The target is a DUF6973 domain-containing protein from Flavobacteriaceae.

Target sequence: MVIPTIIATKNCIRISDHYFPNLHHLNNSSNAFRHALWNILLTKEAYQWNKDFNEALQWAKTITDWHEEFSPNKPLERAMDLHNNAYGRTFVHKMFKRNNIIETDSEKLAKELLPFLTTSKKVSNLNELRTLKNQLVHLI

Starting minibinder sequence: SLSEEERREAMLALIAMALMAVIQSFFGGGSDRDADETPEERRERRRRLLEILDVLEEAAEEVE

Every structure and binding effect described here is a computer prediction, not a measurement.

Q: The binder's I23 rests against target W38 and H67, and its D54 forms salt bridges with target K10 and R14. What do the mutations I23T and D54Q do?

A: Predicted affinity is about the same, so the starting design remains the parent sequence. T23 still touches W38 and now hydrogen-bonds to H67, while Q54 hydrogen-bonds to K10. The new bonds may offset the lost packing and charge pairing.

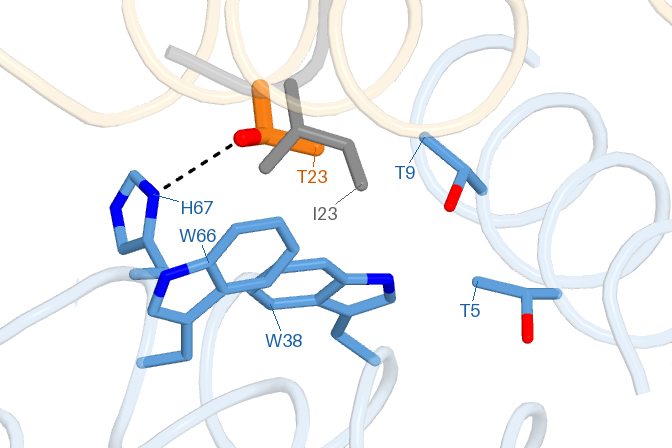
Binder mutation I23T, with the old side chain in gray, the new one in orange and target residues, including W38 and H67, in blue. Here and below, any dashes link polar atoms that lie close in one sampled model; the discussion ignores those that don't recur across predictions.

Q: Binder L50 lies against target K10, I13 and R14, while binder E57 touches target I6 and pairs with K10. What about L50W with E57M?

A: Little changes in predicted affinity, and the parent sequence stays. W50 keeps K10 and I13, and M57 exchanges the salt bridge for nonpolar contact with target I3, I6 and I7, apparently an even trade overall.

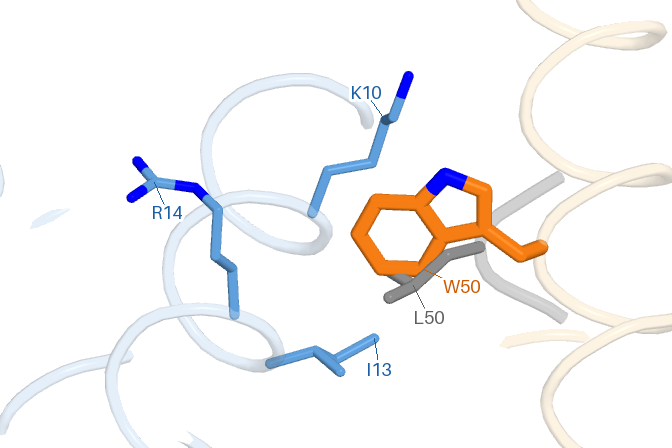
L50W beside target K10, I13 and R14.

Q: What if that same leucine is mutated by L50K, together with L56Y at a binder position that only grazes target I6?

A: Predicted affinity decreases sharply, and the design is dropped. No reliable binding arrangement emerges. A lysine beside target K10 and R14 could be repelled, though the tyrosine may also contribute.

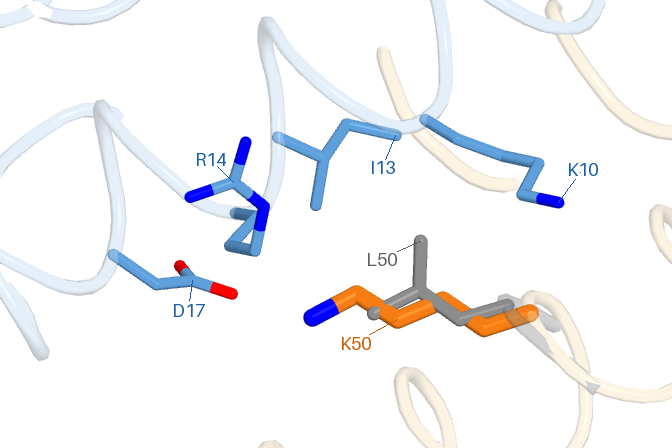
L50K among target K10, I13, R14 and D17.

Q: Binder F26 leans on target I13, and binder E57 meets target I6 and K10. How does a design with F26Q and E57Y fare?

A: Its predicted affinity decreases, so neither mutation is kept. Y57 reaches target I3, I6 and I7, but Q26 has no stable partner, and binder Q24 and F27 lose interactions with target H67. Since M57 made similar contacts without an overall penalty, losing the ring at 26 is the likelier cause.

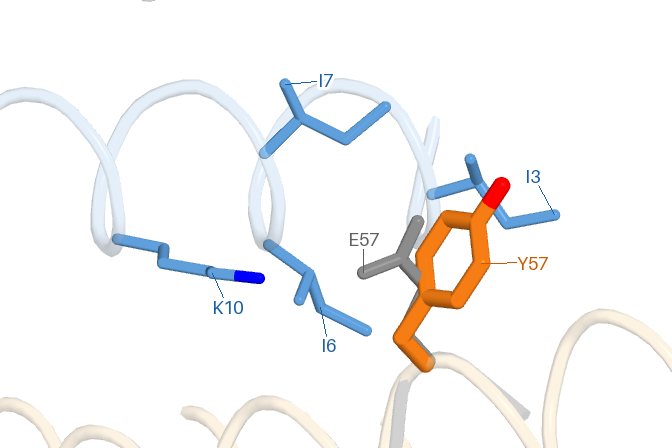
E57Y with target I3, I6, I7 and K10.

Q: Binder Q24 touches target W66 and hydrogen-bonds to H67, while binder D32 just brushes target H25. What follows from Q24M and D32N?

A: Predicted affinity holds about level, leaving the parent sequence in place. M24 lies against target W66 and F70, perhaps compensating for the lost hydrogen bond. N32 makes no lasting contact.

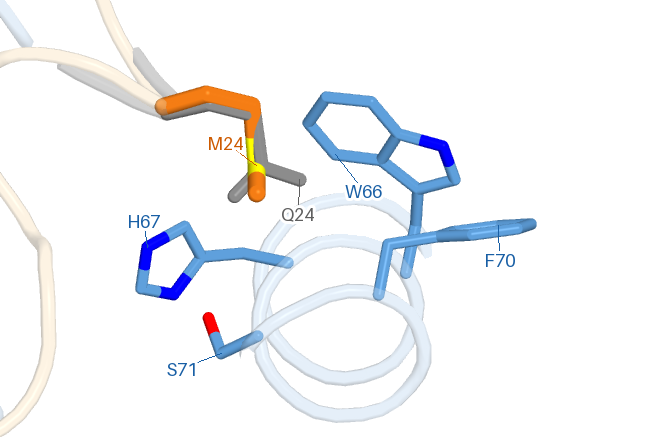
Q24M near target W66, H67 and F70.

Q: Binder G30 skims target P72 and N73. Binder R46 forms a salt bridge with target D17 but also sits near target R34. What happens with G30Q and R46V?

A: Predicted affinity increases, and this design becomes the parent sequence. V46 still touches D17, while Q30 makes only glancing contact with target H25 and R34. Relieving repulsion between the two arginines may be worth more than the salt bridge, although neither mutation is tested alone.

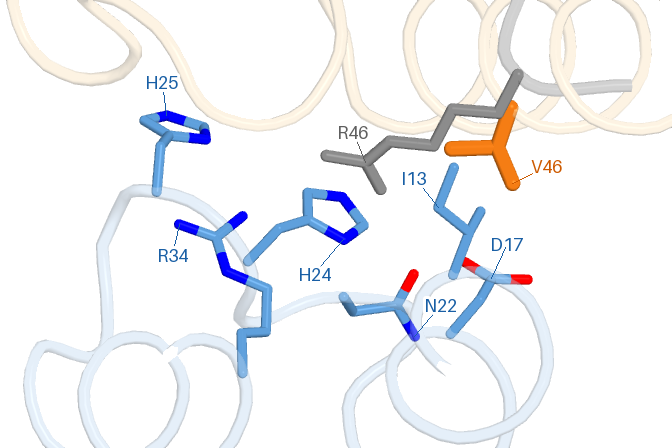
R46V and its target surroundings, including D17 and R34.

Q: Binder F27 nestles among target C12, R34, W38 and H67. Binder R42 hydrogen-bonds to target H24 and touches H25. What do F27L and R42Y do?

A: They leave predicted affinity essentially unchanged and are not adopted. L27 contacts target R34, H35 and W38, and Y42 only grazes the target around D17 and P21. In this pairing, leucine seems to fill enough of the ring's space.

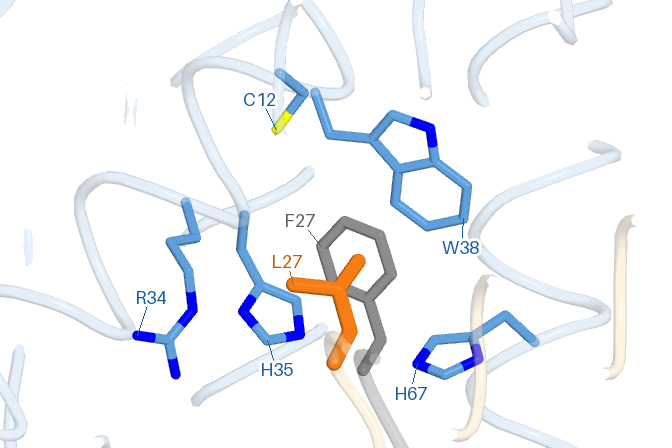
F27L amid target C12, R34, H35, W38 and H67.

Q: Binder I23 now contacts target W38, W66 and H67, and binder A60 touches target I3. What is the effect of I23K plus A60L?

A: A large decrease in predicted affinity rules this design out. Its placement on the target is too uncertain to read contacts from. Burying a charge among aromatic rings is a plausible cost, as is crowding from the larger residue at 60.

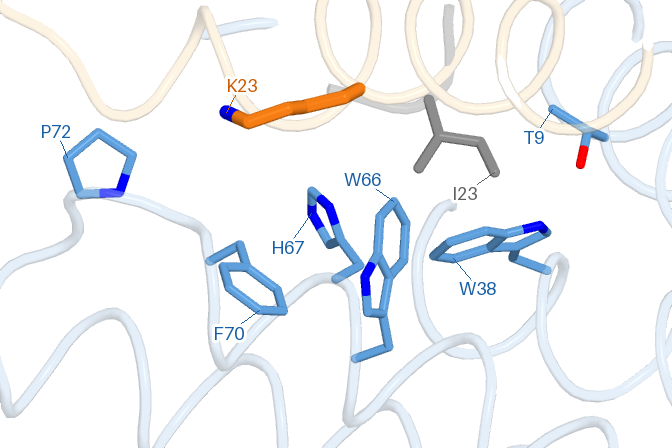
I23K overlaid on the parent's pose, near target W38, W66 and H67.

Q: Binder F26 sits against target I13 and R34, and binder Q30 lightly brushes target H25 and R34. How about F26D with Q30K?

A: Predicted affinity decreases, and the parent sequence stands. D26 still touches I13 and its backbone hydrogen-bonds to R34, while K30 meets target N27. As with F26Q, a smaller polar residue may be a poor substitute for the ring, though the lysine could share the blame.

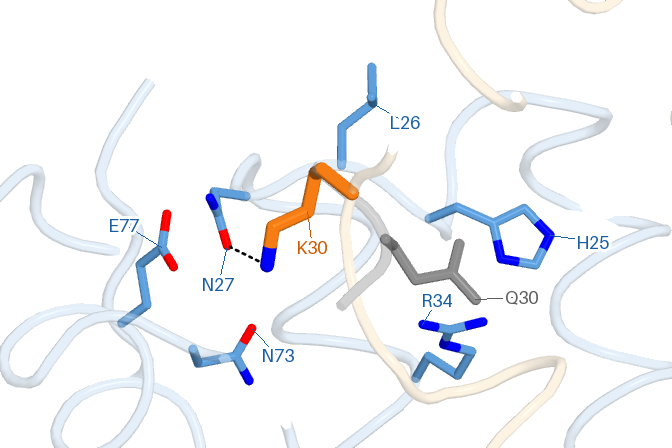
Q30K near target H25, N27 and R34.

Q: Binder R43 has no consistent target partner, and binder E61 only just reaches target I3. What comes of R43A and E61R?

A: There is no appreciable shift in predicted affinity, and neither is carried forward. R61 settles more fully against I3, but both positions appear peripheral.

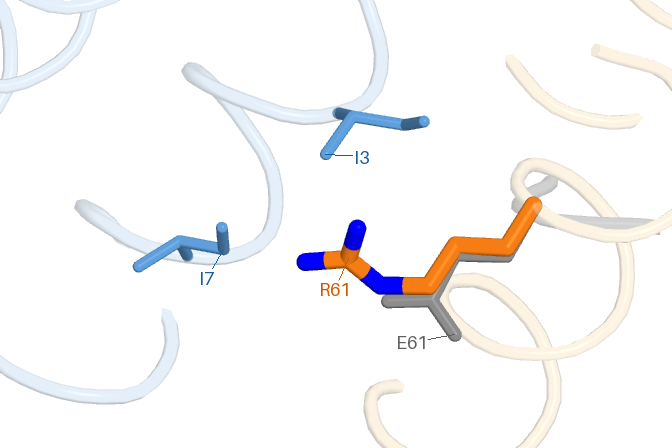
E61R beside target I3 and I7.

Q: What about F27Q, replacing the binder ring held by target C12, R34, W38 and H67, along with R43P at that unengaged binder arginine?

A: The pair decreases predicted affinity and is discarded. Q27 hydrogen-bonds to R34 and touches H67, but no longer meets C12 or W38, and binder Q24 loses its hydrogen bond to H67. Lost nonpolar packing probably matters, and proline may also disturb the binder's third helix.

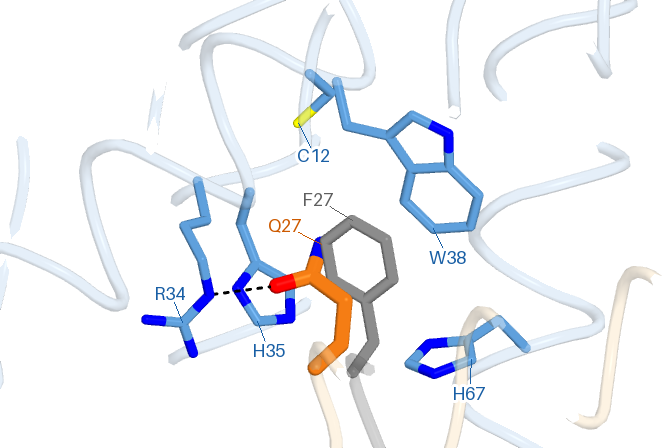
F27Q with target C12, R34, W38 and H67.

Q: Suppose F27L returns in that pocket, now with D54I, which replaces a binder aspartate paired with target K10. What happens?

A: Predicted affinity decreases steeply, and the parent sequence is retained. The design has no dependable bound structure. Because F27L was tolerated alongside R42Y, suspicion falls on D54I or the combination. Unlike aspartate or the earlier glutamine, isoleucine offers K10 no polar partner.

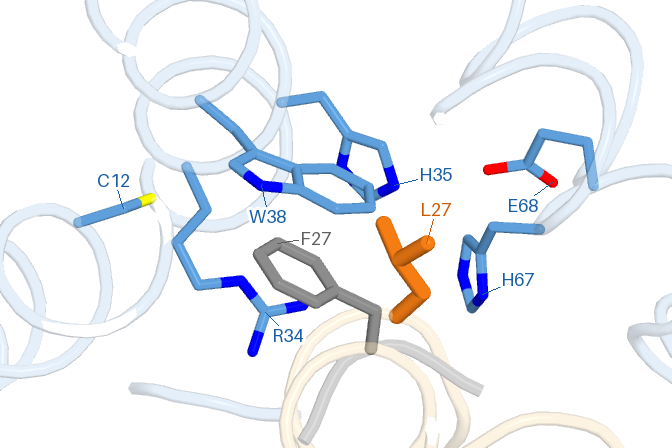
F27L superimposed on the parent's pose, among target R34, W38 and H67.

Q: Binder M20 rests on target W66, and binder D34 on target H25. What do M20F and D34E bring?

A: Predicted affinity increases, and both mutations enter the parent sequence. F20 contacts target F70 as well as W66, whereas E34 has no stable contact in this model. The added aromatic packing is the likelier explanation, though it is not isolated.

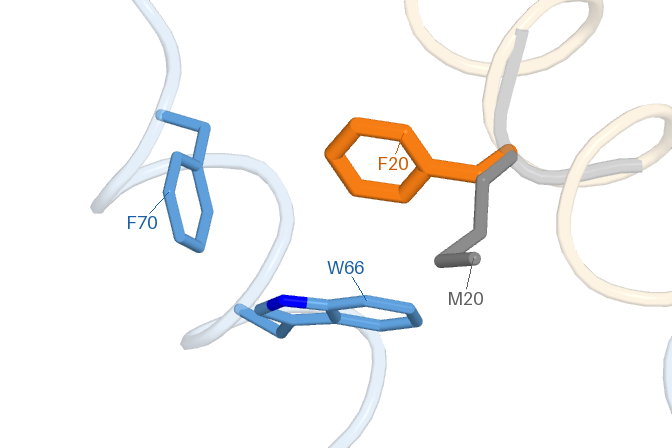
M20F next to target W66 and F70.

Q: Binder F27 still sits among target C12, R34, W38 and H67, and binder L56 still grazes target I6. How do F27M and L56Y fare?

A: This design is set aside after a large decrease in predicted affinity. M27 touches target R34, H35, W38 and H67, and Y56 remains at the edge of I6, so the contacts do not explain so big a loss. Both designs containing L56Y fare badly, so the missing ring may not be the only problem.

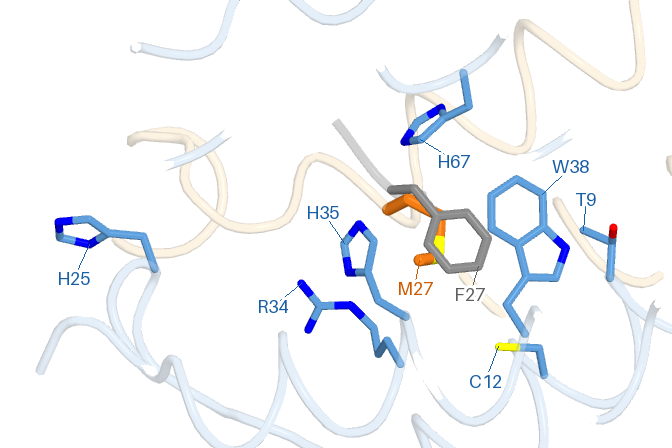
F27M surrounded by target C12, R34, H35, W38 and H67.

Q: Binder F26 contacts target I13 and R34, while binder E61 skims target I3. What happens with F26Y and E61K?

A: An increase in predicted affinity makes this the new parent sequence. Y26 and K61 keep the same partners as before, so the contacts offer no clear reason. Tyrosine does preserve the ring that glutamine and aspartate lacked, but the gain could come from its hydroxyl or from the charge reversal at 61.

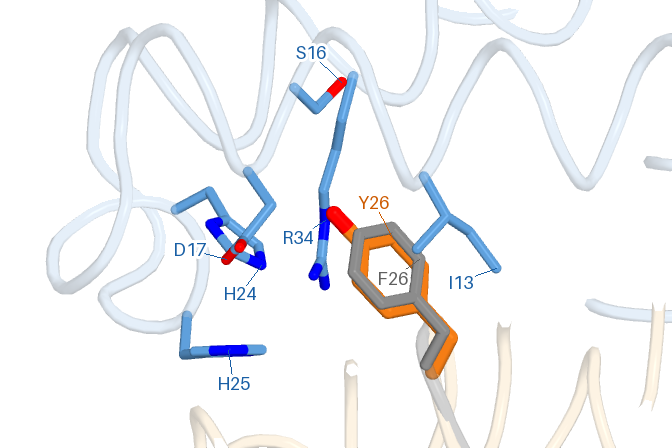
F26Y near target I13, D17 and R34.

Q: Binder F20 spans target W66 and F70, and binder F27 meets target C12, R34, W38 and H67. What is the result of F20Y with F27T?

A: Predicted affinity decreases greatly, and both are rejected. Y20 retains only W66, T27 retains only H67, and binder Q24 loses its hydrogen bond to H67. Threonine is probably too small and polar for the pocket, and losing F70 may add to the cost.

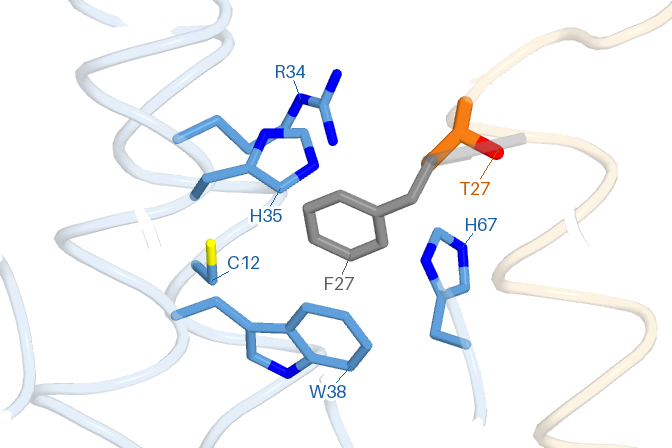
F27T with target C12, R34, W38 and H67.

Q: Binder I23 lies against target W38 and H67, and binder A60 against target I3. What do I23K and A60S do?

A: They bring a large decrease in predicted affinity, so the parent sequence stays. S60 still touches I3, but K23 keeps only W38, and binder F20 loses target W66. Both I23K designs suffer despite different residues at 60, which suggests that this aromatic site accepts neutral threonine far more readily than a long, charged lysine.

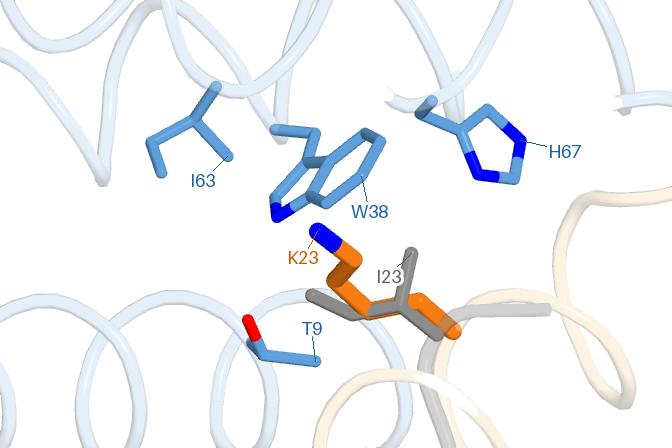
I23K beside target T9, W38, I63 and H67.

The best design overall carries M20F, F26Y, G30Q, D34E, R46V and E61K. Its predicted affinity is far higher than that of the starting design, and its interface is modelled with confidence.

Final sequence: SLSEEERREAMLALIAMALFAVIQSYFGGQSDREADETPEERRERVRRLLEILDVLEEAAKEVE

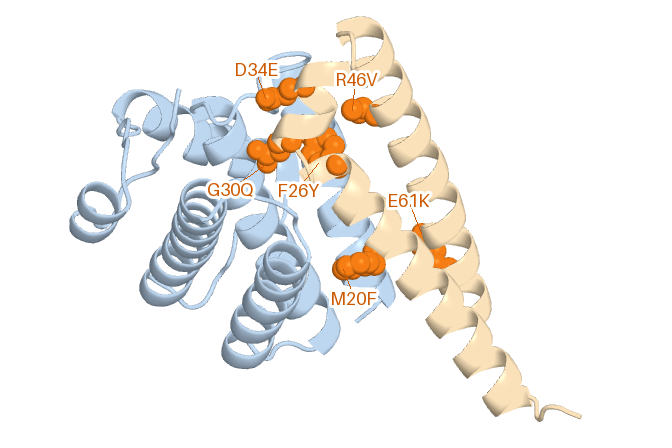
The final complex, with the target in pale blue, the binder in pale orange and the mutated side chains as orange spheres.

So what does this target want? On the binder's first helix, the predictions favor aromatic and nonpolar side chains: phenylalanine at 20 against target W66 and F70, an uncharged residue such as isoleucine at 23 against target W38 and H67, and a ring such as tyrosine at 26 against target I13 and R34. Phenylalanine is the safest choice at 27, among target C12, R34, W38 and H67, with leucine tolerated in only one pairing.

On the binder's third helix, they favor a small neutral residue such as valine at 46, a large nonpolar one at 50, and an acidic or polar partner for target K10 at 54. Binder positions 24 and 57 appear more flexible, since both accept methionine.

The predictions argue against lysine at 23 or 50, smaller polar residues at 26 or 27, isoleucine at 54 and tyrosine at 56. Because the mutations all come in pairs, these preferences are inferences, firmest where they recur, as at binder positions 23, 26 and 27.